Researcher: The target is a DUF1311 domain-containing protein from Alphaproteobacteria, with this sequence: MFATLVGLVGLAPAAWADDCANASDQATMNECADKSLKASDTELNTLYKQIEARLKDDQDTTKLLIAAQKAWIAFRDAECDFSAAGVTGGTAYPMIVLLCRDNLTQNRVKDFKGYLSCQEGDLSCPLPPVN

The starting binder is this nanobody: EVQLVESGGGLVQAGGSLRLSCAASGFTVSLNDMYWYRQAPGKEREWVAAIDIDGEINYADSVKGRFTISRDNSKNTVYLQMNSLKPEDTAVYYCNVKAFVGVTSLEDYWGQGTQVTVSS

Modelled complex:
Amino acid sequence: MFATLVGLVGLAPAAWADDCANASDQATMNECADKSLKASDTELNTLYKQIEARLKDDQDTTKLLIAAQKAWIAFRDAECDFSAAGVTGGTAYPMIVLLCRDNLTQNRVKDFKGYLSCQEGDLSCPLPPVN
Amino acid sequence: EVQLVESGGGLVQAGGSLRLSCAASGFTVSLNDMYWYRQAPGKEREWVAAIDIDGEINYADSVKGRFTISRDNSKNTVYLQMNSLKPEDTAVYYCNVKAFVGVTSLEDYWGQGTQVTVSS
């Protein structure tokens, strides 16, 4: 008479669920916008480091990248101040600014991915080929 | 970590000269716009000189012809040669860079400053 003991193992932790999909109050929506922007900022930083590494032997092109990135920061900040002007002082203002910045940052991420994936012979690619 | 360390300040008589140094670490001087500022007691910090990423140089009107900014890329260092010093030049002198924090923001970094005192 052998009783086989079956252990219950492997309950997935529910604490990993992202509550931003169902956010309905302004404070939570502001936090979710901030989290999204931090994620796109992190991705942009990673791509920038890869572009820098590809340009390590080309200071002239590196200087152009730096100038373009400074201009992009200035544009992002001014554009998002302008686009959010109608809600200045409101409880949604932080969310509107953060979403604007996040959208522009995601577009810049797309541009950087394009530079990193240029094919050999592409005349509009600023980066040398990967060998 | 971005760091700027100024040195070369001191006490000098009017008409004299001093050479300030700004040793930089954590970034490349030749890939950034570099600035000198100064602050006299009870006054706002004011711009003095700049050398940009392309090597173009600009001065505040009050120091033109007397001060020279330069850089030595092999030492990652910026200099301010100060000639024909006047008592009005008495201030703490600061080296400054506006550098990326990540690639989505620019922040000002300052050294600790070096005191220049010009006696009449």

How does it sit on the target?

Modeller: All the structures and binding outcomes here come from computation, not measurement. Numbering is sequential along each chain, not by an antibody scheme.

The nanobody lies against a helical surface. Its L31, in CDR1, and I53, in CDR2, meet the target around K63 and I66. From CDR3, F100 rests beside target I66 and I73, V103 beside N45 and Y48, T104 beside D41 and W72, and L106 against K70. This design is the current lead until a variant improves on it.

Researcher: Binder L31 touches target Q59, T62, K63 and I66. What does L31I do?

Modeller: The variant is a far poorer predicted binder. I31 loses target T62, and binder I53 comes away from target I66. Isoleucine is as hydrophobic as leucine but branches closer to the backbone, which probably fits this patch less well.

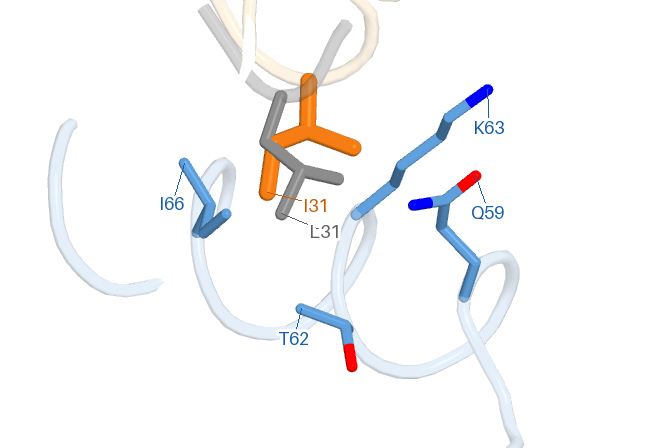
L31I beside target Q59, T62, K63 and I66, with the old side chain gray, the new one orange and target residues blue. These views use one predicted model apiece and draw its polar contacts as dashes; the text goes by what most predictions agree on, which may be fewer bonds.

Researcher: What about L31M+I53P+L106A? Besides that L31 patch, it involves I53's contacts with target K63 and I66, and L106's with K70.

Modeller: It is much less likely to bind, by the model. None of the new residues can be placed reliably. Proline may distort CDR2, and alanine offers less nonpolar surface, but the effects cannot be separated.

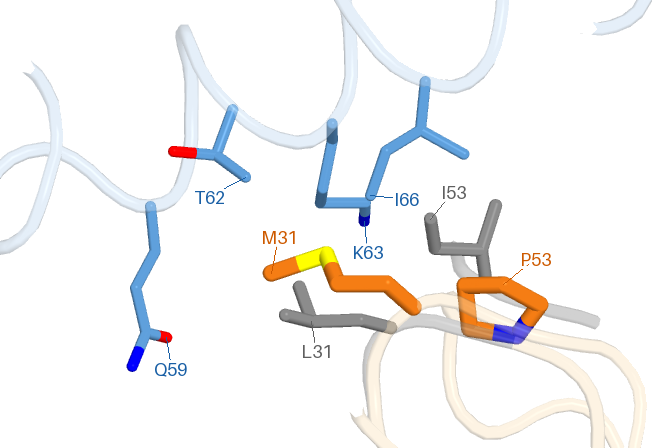
L31M and I53P with target Q59, T62, K63 and I66.

Researcher: Binder F100 lies against target I66, Q69, K70 and I73. How does F100Q fare?

Modeller: It is predicted to bind far worse, and the glutamine's position is uncertain. A flexible polar amide is probably a poor replacement for a ring covering isoleucines and the carbon stretch of a lysine.

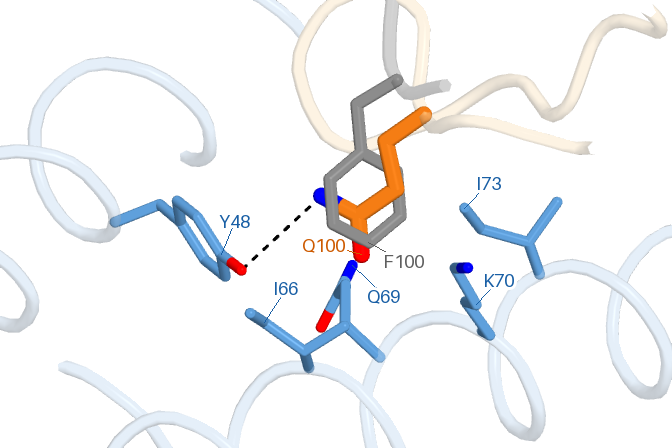
F100Q with target Y48, I66, Q69, K70 and I73.

Researcher: And L31Y, replacing the leucine that meets target Q59, T62, K63 and I66?

Modeller: Predicted binding is about the same, so L31 stays. Tyrosine reaches the same target residues. The site seems to have room for a ring, suggesting that shape matters more here than size.

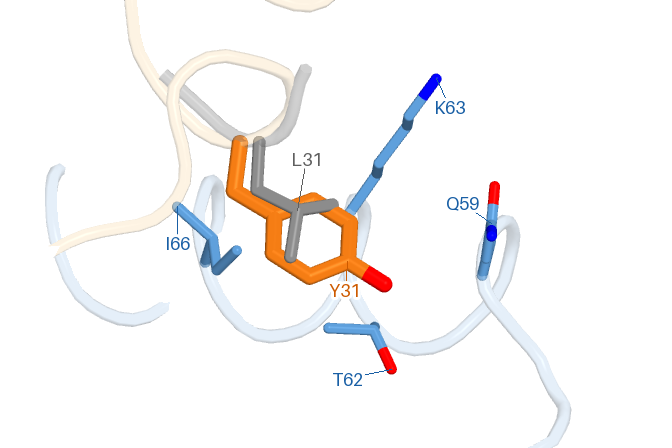
L31Y with target Q59, T62, K63 and I66.

Researcher: Binder T104 sits against target D41 and W72, hydrogen-bonding to D41 and, through its backbone, to R76. What happens with T104Y?

Modeller: The variant is expected to be a much weaker binder. Y104 has no dependable placement. Its long ring probably cannot fit where threonine holds a hydroxyl close to the backbone.

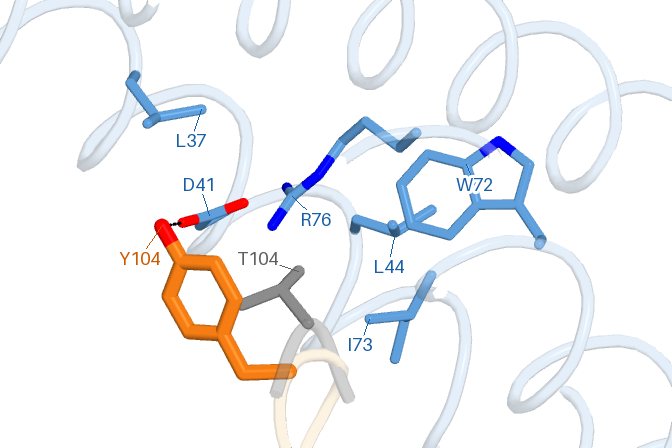
T104Y with target D41, L44, W72 and R76.

Researcher: In S30G+I53V+G102S, the original S30 grazes target Q59 and K63, I53 contacts K63 and I66, and G102 brushes N45. What is the result?

Modeller: This is a better predicted binder and becomes the current lead. V53 gives up I66 but stays against K63 and adds a backbone hydrogen bond to it. G30 and S102 remain marginal contacts. Elsewhere, binder K98 gains a backbone hydrogen bond to target K70, and binder L106 reaches target I73. The loops may settle more favorably, though no single substitution can take the credit.

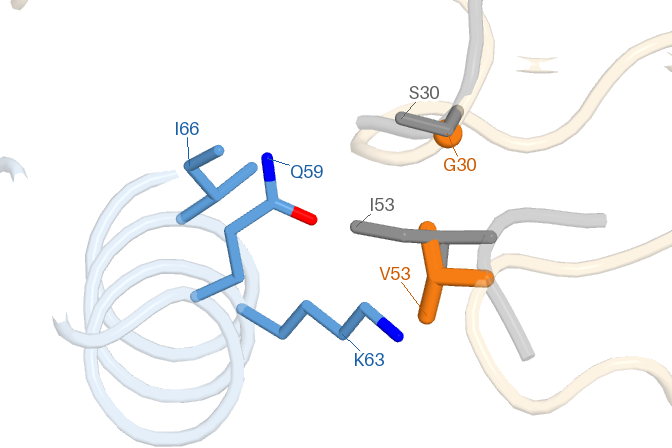
I53V and S30G with target Q59, K63 and I66.

Researcher: With binder K98 now bonded to target K70 through its backbone, what does K98E do?

Modeller: The model finds it about as likely to bind, and K98 is retained. The hydrogen bond survives the charge reversal, presumably because it does not depend on the side chain.

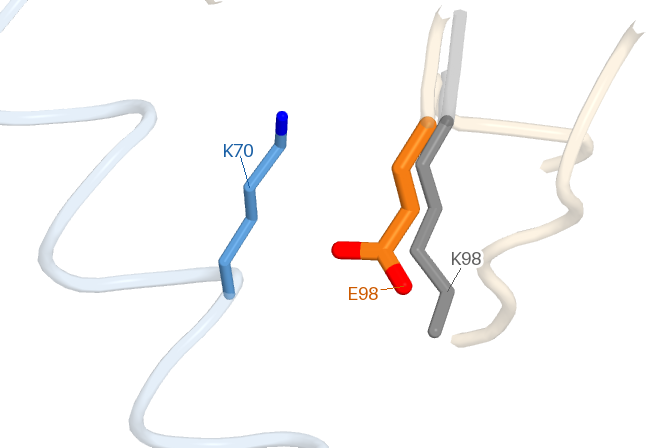
K98E with target K70.

Researcher: Binder V101 has no consistent contact with the target. What about V101E?

Modeller: It is predicted to bind better, so E101 joins the current lead. The glutamate has no lasting partner either, so contacts do not explain the gain. It may suit a solvent-facing position or the charge of the target's lysines, but that is conjecture.

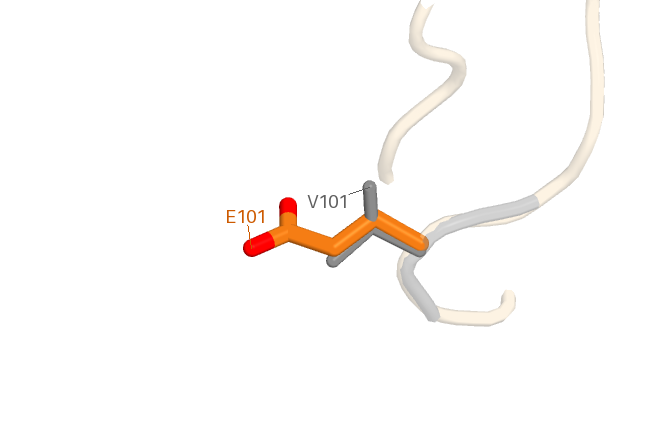
V101E, with no target residue near enough to draw.

Researcher: How does T28V+L31Y+T104I compare? T28 skims target Q59, L31 covers Q59, T62, K63 and I66, and T104 meets D41, W72 and R76.

Modeller: The combination is a poorer predicted binder. V28 loses its faint contact, while Y31 and I104 keep their predecessors' partners. L31Y alone is neutral in the starting design, which casts suspicion on the other substitutions. Isoleucine has no hydroxyl to offer target D41, but the contacts do not settle the cause.

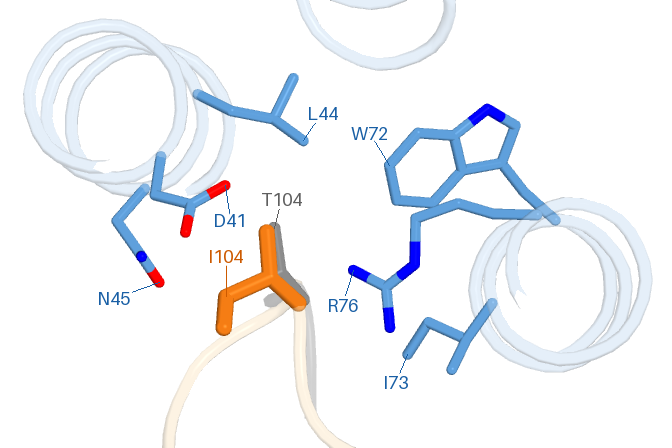
T104I with target D41, L44, W72 and R76.

Researcher: Binder V103 nestles against target L44, N45, Y48 and Q69, with backbone hydrogen bonds to N45 and Q69. Its neighbor S102 grazes N45, and T104 meets D41, W72 and R76. What does S102P+V103T+T104H do?

Modeller: By the model, that variant is far less likely to bind, and the altered stretch cannot be positioned with confidence. Proline restricts the backbone, threonine adds polarity and histidine adds bulk. Any of these might unsettle a closely fitted loop.

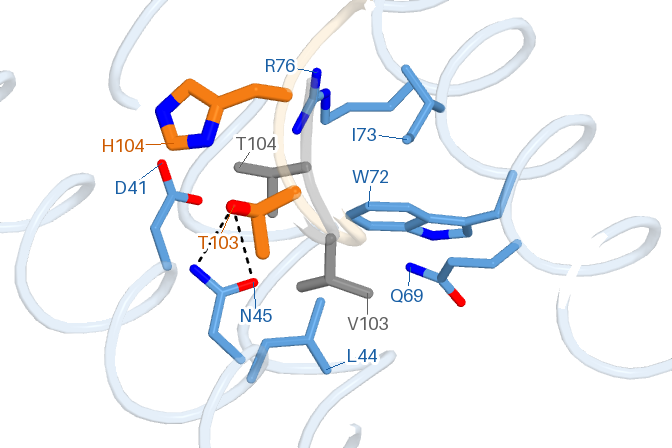
V103T and T104H with target D41, L44, N45, Q69, W72 and R76.

Researcher: F100Y adds a hydroxyl to the ring lying on target I66, Q69, K70 and I73. What follows?

Modeller: It is expected to be a far weaker binder. Yet Y100 keeps those contacts, reaches target Y48 and hydrogen-bonds to the backbone of I66, so the contacts alone do not account for the drop. Perhaps burying the hydroxyl costs more than its bond returns.

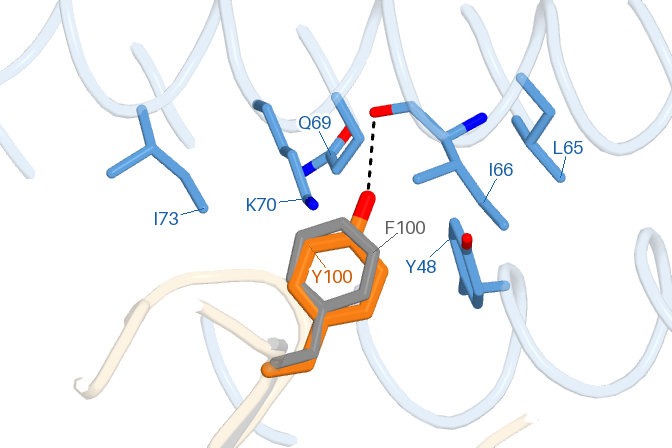
F100Y with target Y48, L65, I66, Q69, K70 and I73.

Researcher: And V53F+F100E+S102H? V53's backbone bonds to target K63, F100 covers the patch around I66 and I73, and S102 lightly touches N45.

Modeller: This variant is predicted to bind much worse. The nanobody shifts: E100 forms a salt bridge with target K49, H102 lies on Y48 and I66, and F53 spreads over K63, I66, A67 and K70. Binder D33 and E101 also pair with target K70. Meanwhile, binder L31 loses Q59, V103 loses L44 and K98 loses its bond to K70. The new salt bridges apparently cannot make up for the original packing.

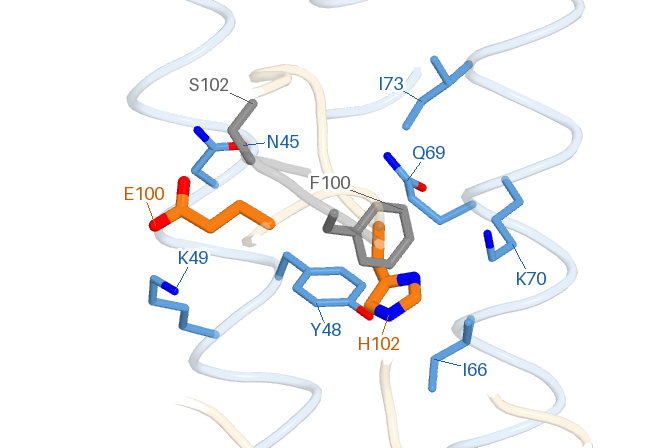
F100E and S102H with target N45, Y48, K49, I66 and K70.

Researcher: Binder N32 only just reaches target K70. How does N32E do?

Modeller: It is expected to be a stronger binder and becomes the current lead. E32 forms a salt bridge with K70. The longer, negatively charged side chain probably turns a glancing contact into a useful one.

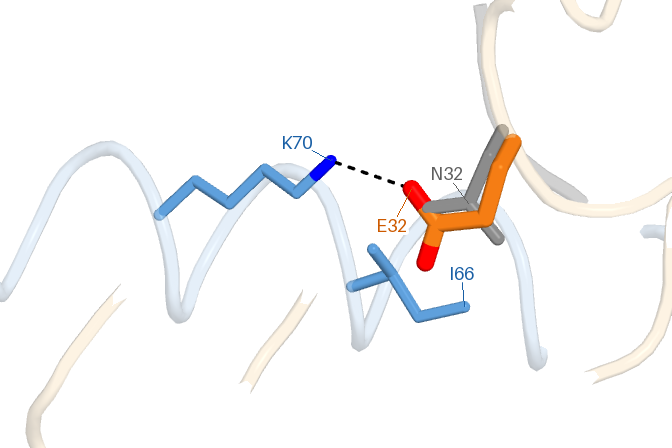
N32E with target I66 and K70.

Researcher: What about L31I+V103T+S105T? L31 contacts target Q59, T62, K63 and I66, V103 contacts L44, N45, Y48 and Q69, and S105 brushes I73.

Modeller: It is less likely to bind than the current lead, by the model. I31 loses Q59 and T62. T103 keeps the backbone hydrogen bonds and adds a bond to N45's backbone, but no longer packs against L44 or Q69. T105 stays peripheral. Lost packing is the likely cause, in line with L31I alone, though V103T's share is unknown.

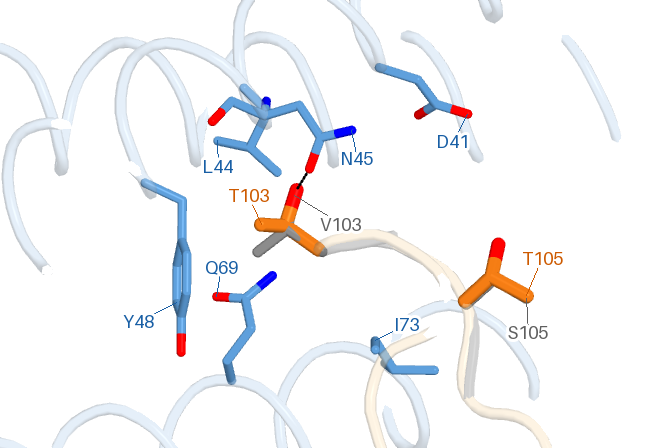
V103T and S105T with target L44, N45, Y48, Q69 and I73.

Researcher: What does V103F do to that same seat on target L44, N45, Y48 and Q69?

Modeller: It is predicted to bind about equally well, so valine stays. F103 preserves the backbone hydrogen bonds and rests on N45, Y48 and K49. Binder T104 picks up target L44 but loses its hydrogen bond to D41. The gains and losses plausibly cancel.

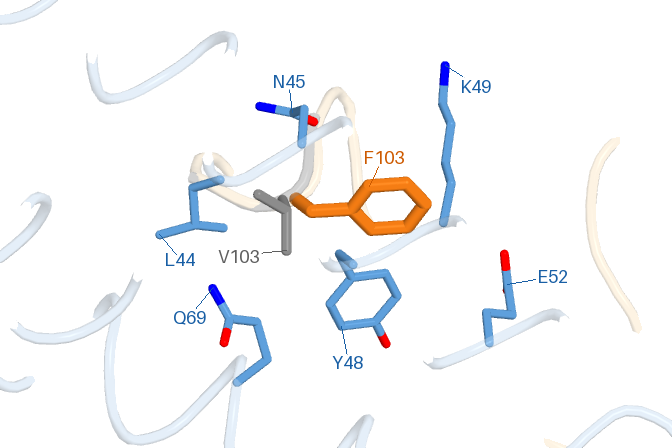
V103F with target L44, N45, Y48, K49 and Q69.

Researcher: In G30S+L31R+V103P, G30 starts out grazing target K63, L31 covers Q59, T62, K63 and I66, and V103 has its packing and its backbone bonds to N45 and Q69. How does that fare?

Modeller: It is a much poorer predicted binder. R31 hydrogen-bonds to Q59 but loses K63. P103 loses packing on L44 and Q69, along with the bond to N45, probably because proline has no backbone NH to donate. Binder T104 gains target L44 but loses W72 and its bond to D41. Either loop could contribute to the drop.

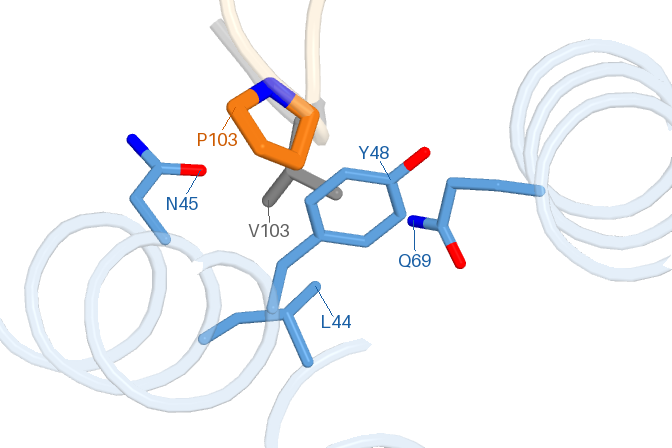
V103P with target L44, N45, Y48 and Q69.

Researcher: Which design comes out best overall?

Modeller: The one carrying S30G+N32E+I53V+V101E+G102S. It is predicted to bind far better than the starting design, and its interface is modelled with confidence.

Its sequence is: EVQLVESGGGLVQAGGSLRLSCAASGFTVGLEDMYWYRQAPGKEREWVAAIDVDGEINYADSVKGRFTISRDNSKNTVYLQMNSLKPEDTAVYYCNVKAFESVTSLEDYWGQGTQVTVSS

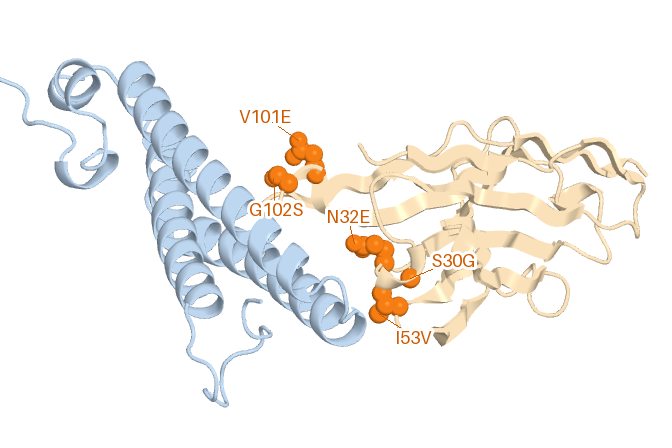
The final complex, with the target pale blue, the binder pale orange and side chains that differ from the start as orange spheres.

Researcher: What does this target want from a binder?

Modeller: The predictions favor close nonpolar packing supported by hydrogen bonds, chiefly from CDR3. At binder position 100 they favor phenylalanine, lying on target Y48, I66, Q69, K70 and I73. Position 103 suits a hydrophobic residue, valine or phenylalanine, whose backbone can bond to target N45 and Q69. Position 104 suits the small, hydroxyl-bearing threonine beside target D41, W72 and R76.

In CDR1, they favor leucine or tyrosine at 31 and glutamate at 32, paired with target K70. Binder L106 and the backbone of K98 also meet that lysine, while binder V53 rests on target K63. Glutamate at binder position 101 is favored without a clear partner.

They argue against polar replacements for F100, even tyrosine, and against isoleucine at 31 and tyrosine at 104. Proline at 103 also looks unfavorable, though that evidence comes only from a combined variant.